Client: Which surface of the target does this binder cover? The target is a nucleotidyltransferase domain-containing protein from a Gammaproteobacteria bacterium, and the starting design is a 70-residue minibinder.
Target sequence: MLHATFLRGFRRTWDLRLESAILYGSRARGEGRLDSDADLTLIIAEGAADWQLVGNLAELAYDVFLDGGILIQPVPISLRDWVNPERYPRPGFLRNVARDGIVL
Starting binder sequence: QLSLEEYSKQQEFVKKKLEKMVEKAGKKASPKDIKKMMQMVQRLLSSVPDSDEEGAELIKQFMKLMAEAQ

Consultant: It covers a helix running from about W51 to L66 on the target, plus the neighbouring strand I72–I77 and an acidic stretch at D35, D37 and D39. The surface is mixed. W51, L57, A58, Y62, P74 and P76 offer hydrophobic contact, while E59 and D63 add negative charge on the helix. Three binder helices share the work. Helix 1 runs along the target's helix, helix 2 reaches the strand and the acidic stretch, and helix 3 leans on W51. No binding has been measured here: the structures and the outcomes below are all computed.

Client: The starting design serves as the reference. Trial 1 is Q10→L/K36→Q, on helices 1 and 2. Is the interaction with the target likely to be reinforced?

Consultant: No, it is likely undermined, and the reference stays. Q10 lies against the target's W51, and L10 still does. K36 forms a salt bridge with the target's D37; Q36 instead makes a backbone hydrogen bond to Q73. F13 also loses Q52 and N56, though M37 gains L71. A plausible reason is that neutral glutamine cannot keep the charge pairing with D37, but the two mutations are not separated.

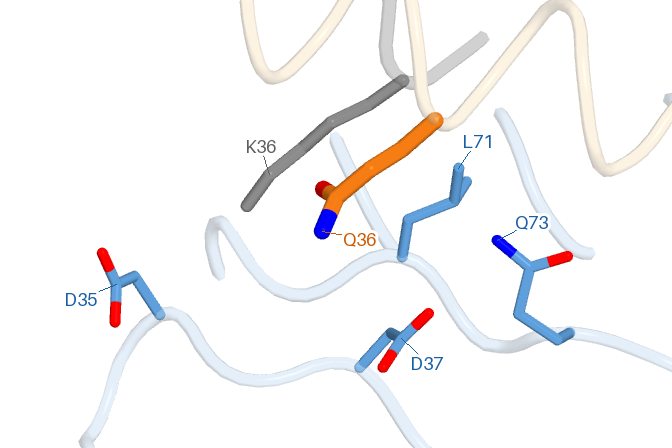
Close-up of K36→Q, with the old side chain in gray, the new one in orange, and the target's D35, D37, L71 and Q73 in blue. Only one of the repeated predictions is pictured each time, with dashes for its possible hydrogen bonds; the text goes by what most predictions agree on, which may be fewer bonds.

Client: Trial 2 is Q10→E/A25→V; position 25 is in the loop after helix 1. Which is predicted to bind more tightly, this variant or the reference?

Consultant: Neither; they look equivalent in the predictions, so the reference stays. E10 keeps the contact with the target's W51. A25 makes a backbone hydrogen bond to Y62, which V25 gives up, remaining only loosely near that residue. M21 also loses E59. These losses seem to be tolerated, though the contacts don't show what offsets them.

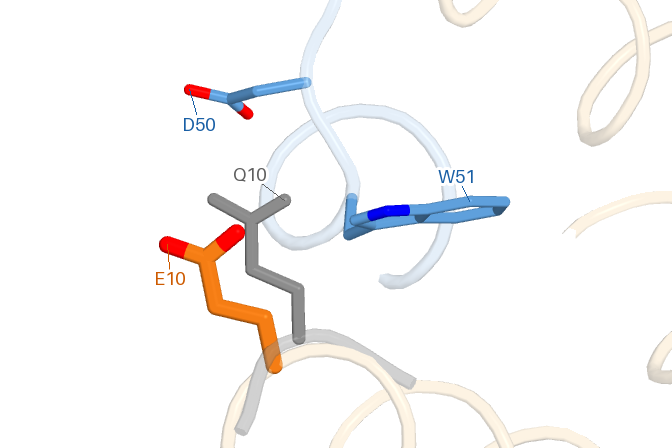
Close-up of Q10→E beside the target's D50 and W51.

Client: Trial 3 is M21→Y/K24→Y/S47→M, with two changes on helix 1 and one near the end of helix 2. Is it worth synthesizing if I want a variant predicted to bind more tightly?

Consultant: No, it is predicted to bind much less well, and the reference stays. In the reference, M21 nestles against the target's A58, E59 and Y62, K24 pairs with D63 and lies along L66, and S47 touches P76. The variant has no reliably predicted placement, so its new contacts can't be read. One likely factor is that tyrosine at 24 has no positive charge to offer D63, but the trial can't apportion blame.

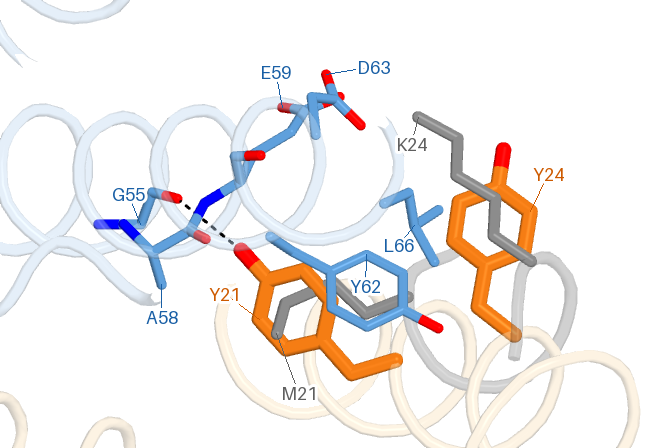
Close-up of M21→Y and K24→Y beside the target's G55, A58, E59, Y62, D63 and L66.

Client: Trial 4 is M21→V/D33→S/L58→K, one mutation on each helix. Stronger binder, weaker binder, or no change?

Consultant: Weaker binder, by a wide predicted margin; the reference stays. M21 fills the same spot as before, D33 rests on the target's F65, and L58 lies against W51. Again no dependable complex is predicted, so the replacements' contacts are unknown. Valine is smaller than methionine, and lysine puts a charge where leucine met an aromatic ring. Either could contribute.

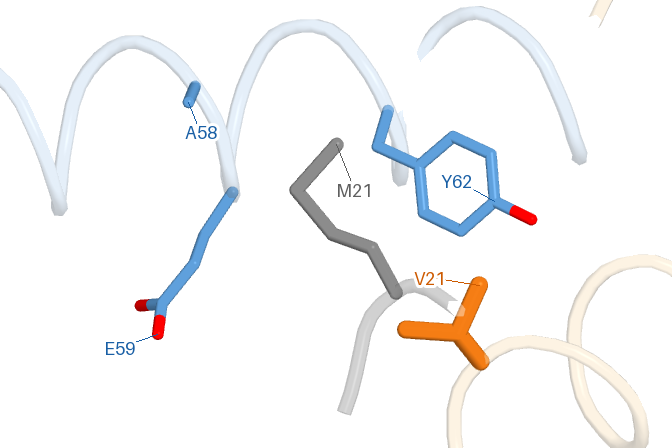
Close-up of M21→V beside the target's A58, E59 and Y62.

Client: Trial 5 is Q11→V/A25→G, on helix 1 and in the loop after it. Is the interaction likely to be reinforced?

Consultant: Yes, likely reinforced, and this variant becomes the reference. Q11 only grazes the target's W51, whereas V11 rests firmly against it. G25 gives up the backbone hydrogen bond to Y62, but M21 now makes one with its own backbone. K24 loses L66. Hydrophobic valine probably suits W51 better than polar glutamine, though the glycine may also matter.

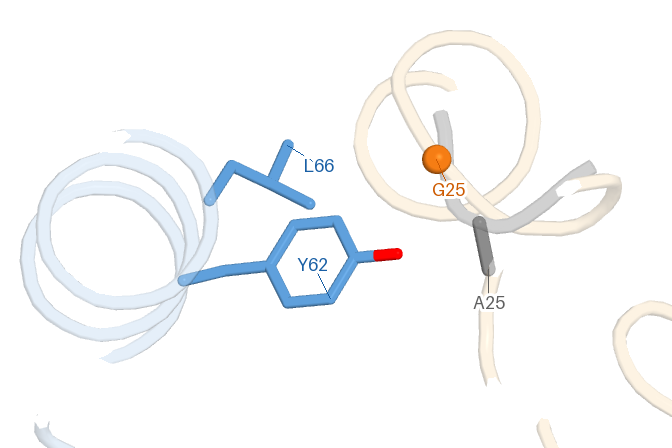
Close-up of A25→G beside the target's Y62 and L66.

Client: Trial 6 is P49→I alone, in the loop between helices 2 and 3. Which is predicted to bind more tightly?

Consultant: The reference does, according to the prediction, so it stays. P49 sits on the target's A48; I49 turns to W51 instead. Around it, L45 loses W51, S47 loses P76, and M21 loses its backbone hydrogen bond to Y62. Proline is more rigid than isoleucine, so it may help hold this loop in place.

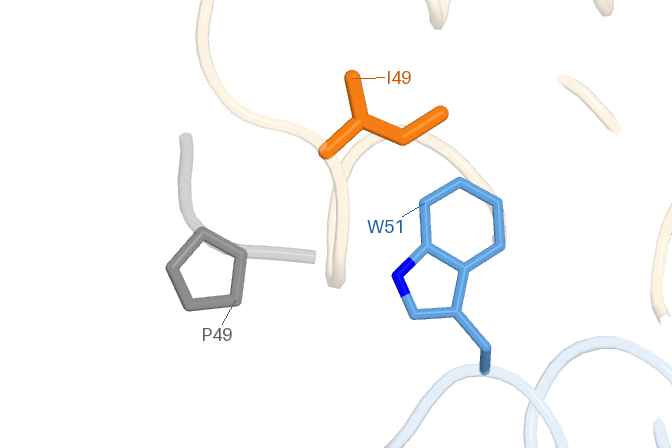
Close-up of P49→I beside the target's W51.

Client: Trial 7 is G25→V/L58→R/M66→I, in the first loop and on helix 3. Is it worth synthesizing, if the aim is a stronger predicted interaction?

Consultant: No, it is predicted to bind less well, and the reference stays. V25 gains contact with the target's Y62, including a backbone hydrogen bond. L58 rests on W51, but R58 finds no steady partner. Position 66 has none before or after. Y7 also loses its hydrogen bond to W51. Swapping a hydrophobic side chain for a charged one at 58 is a likely cost, though not an isolated one.

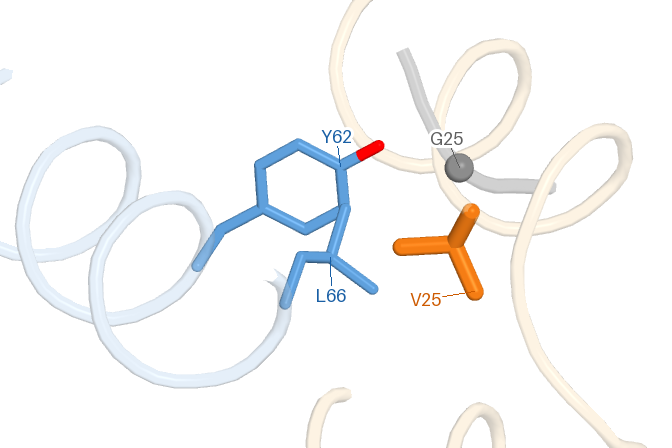
Close-up of G25→V beside the target's Y62 and L66.

Client: Trial 8 is K36→R alone, on helix 2. Stronger binder, weaker binder, or no change?

Consultant: Stronger binder, by prediction, and it becomes the reference. Both K36 and R36 form a salt bridge with the target's D37, so the positive charge is preserved. The only other listed change is a loss, M21's backbone hydrogen bond to Y62. The contacts therefore don't explain the gain.

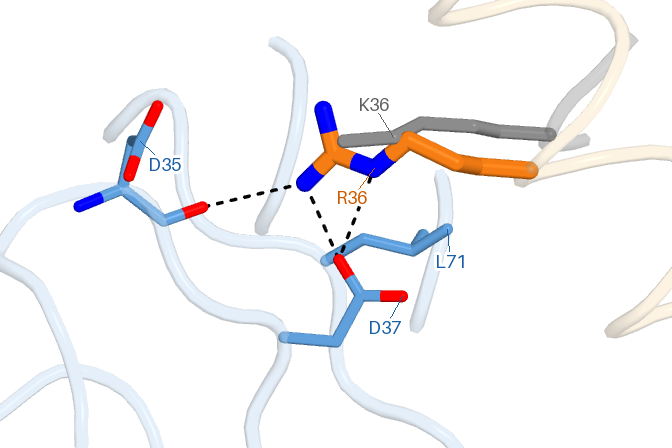
Close-up of K36→R beside the target's D35, D37 and L71.

Client: Trial 9 is K28→R alone, in the loop between helices 1 and 2. Is the interaction likely to be reinforced?

Consultant: No, it is likely left as is, and the reference stays. K28 has no steady contact with the target, and R28 only brushes L66. M21 regains its backbone hydrogen bond to Y62, without a visible benefit in the prediction. The charge is unchanged at a position that does little at the interface.

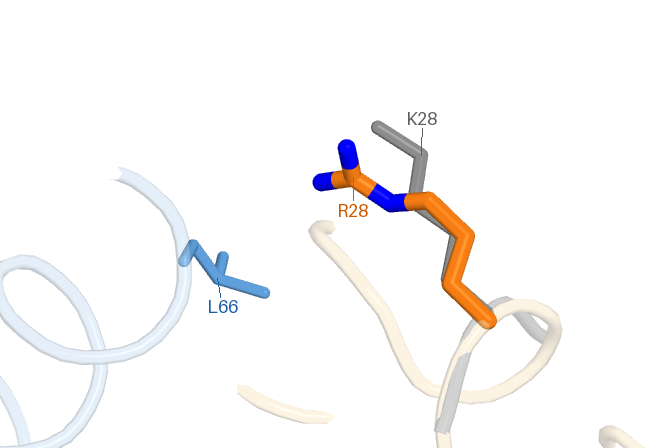
Close-up of K28→R beside the target's L66.

Client: Trial 10 is Y7→E/M37→V/S47→F, with one change on helix 1 and two on helix 2. Which is predicted to bind more tightly?

Consultant: The variant, by prediction, and it becomes the reference. Y7 hydrogen-bonds to the target's W51 and lies against it; E7 hardly meets it. On helix 2, M37 touches Y62, while V37 touches Y62, F65 and L71. S47 reaches P76, while F47 covers both V75 and P76. R36 also gains L71. The added hydrophobic contact on helix 2 probably outweighs the loss at 7, but the three mutations are not tested apart.

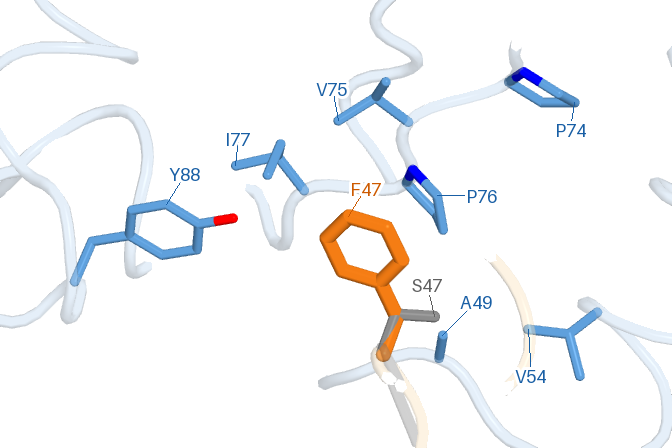
Close-up of S47→F beside the target's A49, V54, P74, V75, P76, I77 and Y88.

Client: Trial 11 is M21→Y/K24→M/L44→Y, spread over helices 1 and 2. Is it worth synthesizing if I want a variant predicted to beat the reference?

Consultant: No, it is predicted to bind far less well, and the reference stays. M21 still sits on the target's A58, E59 and Y62. K24 now pairs with both E59 and D63, and L44 touches V54, L57, A58, P74 and P76. The variant yields no trustworthy placement from which to read new contacts. Methionine at 24 cannot pair with those acids, which may be part of the problem.

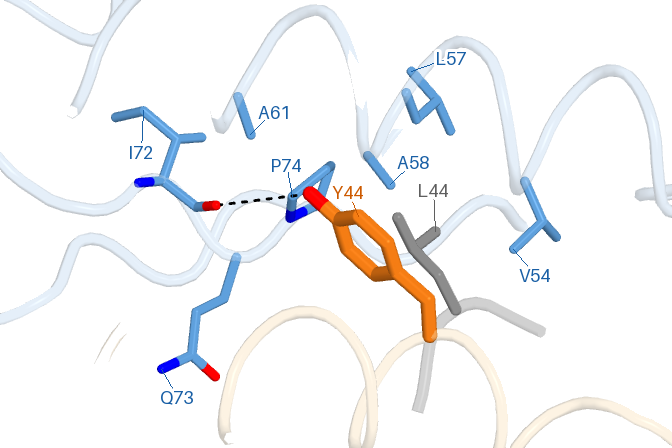
Close-up of L44→Y beside the target's V54, L57, A58, A61, I72, Q73 and P74.

Client: Trial 12 is E54→D alone, on helix 3. Stronger binder, weaker binder, or no change?

Consultant: No change is predicted, so the reference stays. E54 and D54 both lie against the target's W51. The negative charge is kept and the side chain is only slightly shorter, which fits the flat result.

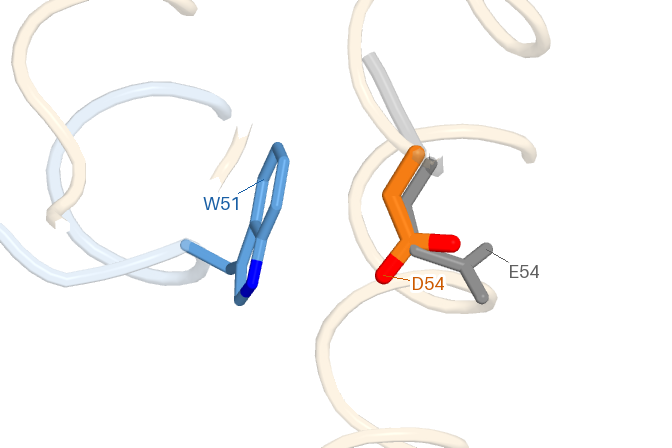
Close-up of E54→D beside the target's W51.

Client: Trial 13 is R36→H/R43→I/L58→V, two on helix 2 and one on helix 3. Is the interaction likely to be reinforced?

Consultant: No, likely undermined, and the reference stays. R36 forms a salt bridge with the target's D37, hydrogen-bonds to the backbone of D35 and touches L71. H36 keeps L71 and a hydrogen bond to D37. R43 has a salt bridge with D39, while I43 merely nears Q73. V58 still meets W51, but Q10 and V11 lose it. Weaker charge pairing with the acidic stretch is the likeliest reason, with the shares unresolved.

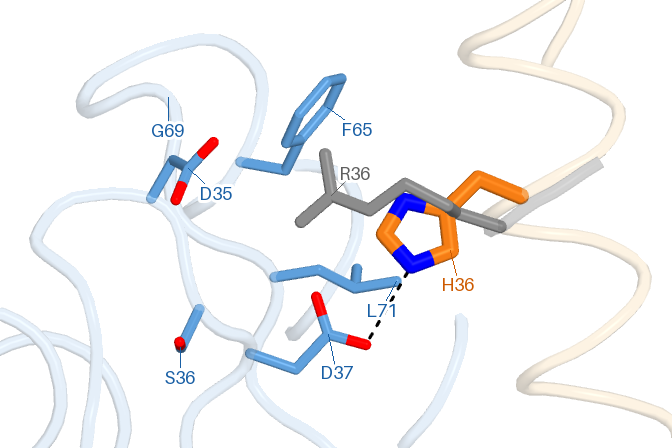
Close-up of R36→H beside the target's D35, S36, D37, F65, G69 and L71.

Client: Trial 14 is L44→M/S51→D, on helix 2 and at helix 3. Which is predicted to bind more tightly?

Consultant: The reference does, by a large predicted margin, and it stays. M44 keeps all five of L44's target contacts. S51 lies on the target's W51, and D51 does too, adding a hydrogen bond. Elsewhere, V11 loses W51, V37 loses F65, and F47 trades P76 for R90. Those losses point the right way, but the contacts don't explain so large a drop.

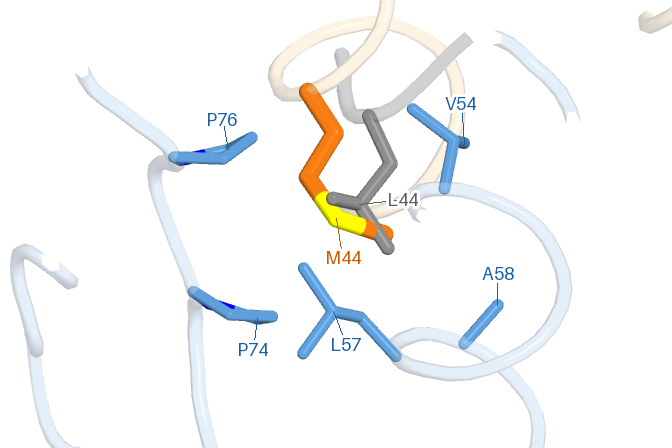
Close-up of L44→M beside the target's V54, L57, A58, P74 and P76.

Client: Trial 15 is F47→Q/S51→A, at the same two helices. Is it worth synthesizing, if the aim is a stronger predicted interaction?

Consultant: No, it is predicted to bind less well, and the reference stays. F47 covers the target's V75 and P76; Q47 keeps only P76. A51 stays against W51, as S51 does. R43 exchanges its salt bridge with D39 for a hydrogen bond to Q73. Polar glutamine is probably a poorer match for this hydrophobic patch, though S51→A is not ruled out as a contributor.

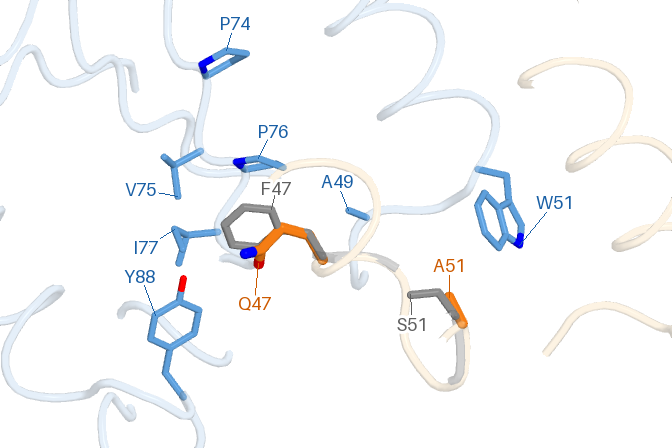
Close-up of F47→Q and S51→A beside the target's A49, W51, P74, V75, P76, I77 and Y88.

Client: Trial 16 is Q10→R/F47→Y, on helices 1 and 2. Stronger binder, weaker binder, or no change?

Consultant: Weaker binder, by prediction, and the reference stays. R10 keeps the target's W51 and adds a salt bridge with D50. Y47 retains F47's contacts with V75 and P76. On contacts alone the variant looks no poorer, so they don't explain the result.

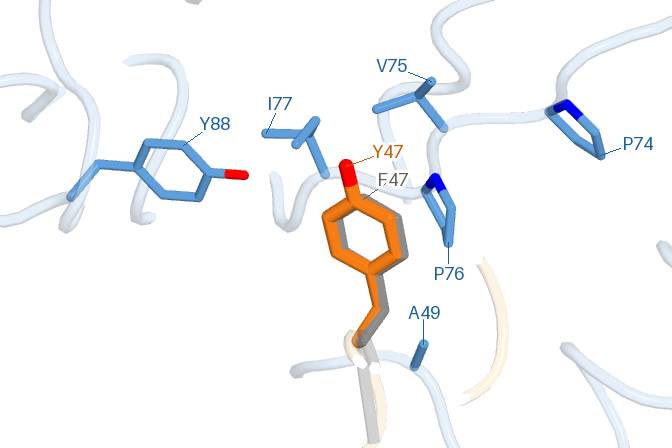
Close-up of F47→Y beside the target's A49, P74, V75, P76, I77 and Y88.

Client: Which design is the overall best, then?

Consultant: The reference set in trial 10, which carries Q11→V/A25→G, K36→R and Y7→E/M37→V/S47→F. It is predicted to bind far better than the starting design.
Final binder sequence: QLSLEEESKQVEFVKKKLEKMVEKGGKKASPKDIKRVMQMVQRLLSFVPDSDEEGAELIKQFMKLMAEAQ

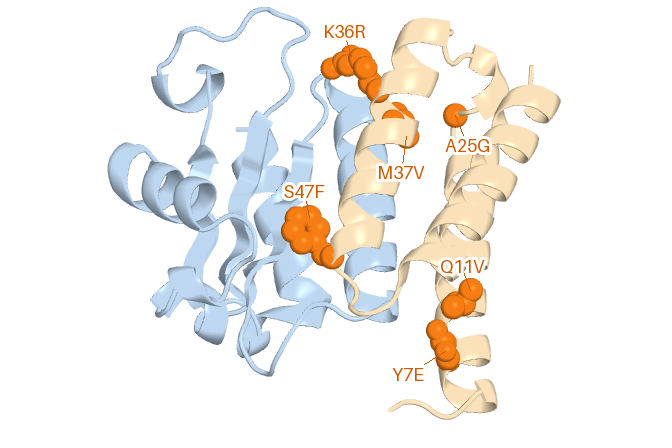
The whole final complex, with the target in pale blue, the binder in pale orange, and the side chains that differ from the start as orange spheres.

Client: What does this target want from a binder?

Consultant: The predictions favor three things. First, cover W51 with mostly hydrophobic side chains: V11 arrives with a predicted gain, and L58 is best left alone, since lysine, arginine and valine there all come in combinations predicted to be weaker. Polar residues can still sit at its edge, as E54 and D54 do.

Second, match the acids with positive charge. Arginine at 36 is the clearest case, because it improves on lysine by itself in the predictions, while glutamine and histidine appear in weaker combinations. K24 facing E59 and D63, and R43 facing D39, are also worth keeping, though their replacements are never tested alone.

Third, fill the hydrophobic areas with side chains that fit. M21 and L44 suit the helix and strand, and every combination replacing either is predicted to be much weaker. V37 and F47 arrive together in an improved design; glutamine or tyrosine at 47 comes with a predicted decline, but always alongside another mutation.

Keep P49, whose replacement by isoleucine is predicted to be unfavorable on its own. Expect little from K28→R or E54→D. Above all, avoid judging by contact lists alone: trials 14 and 16 keep most of the contacts at the mutated positions and are still predicted to bind less well.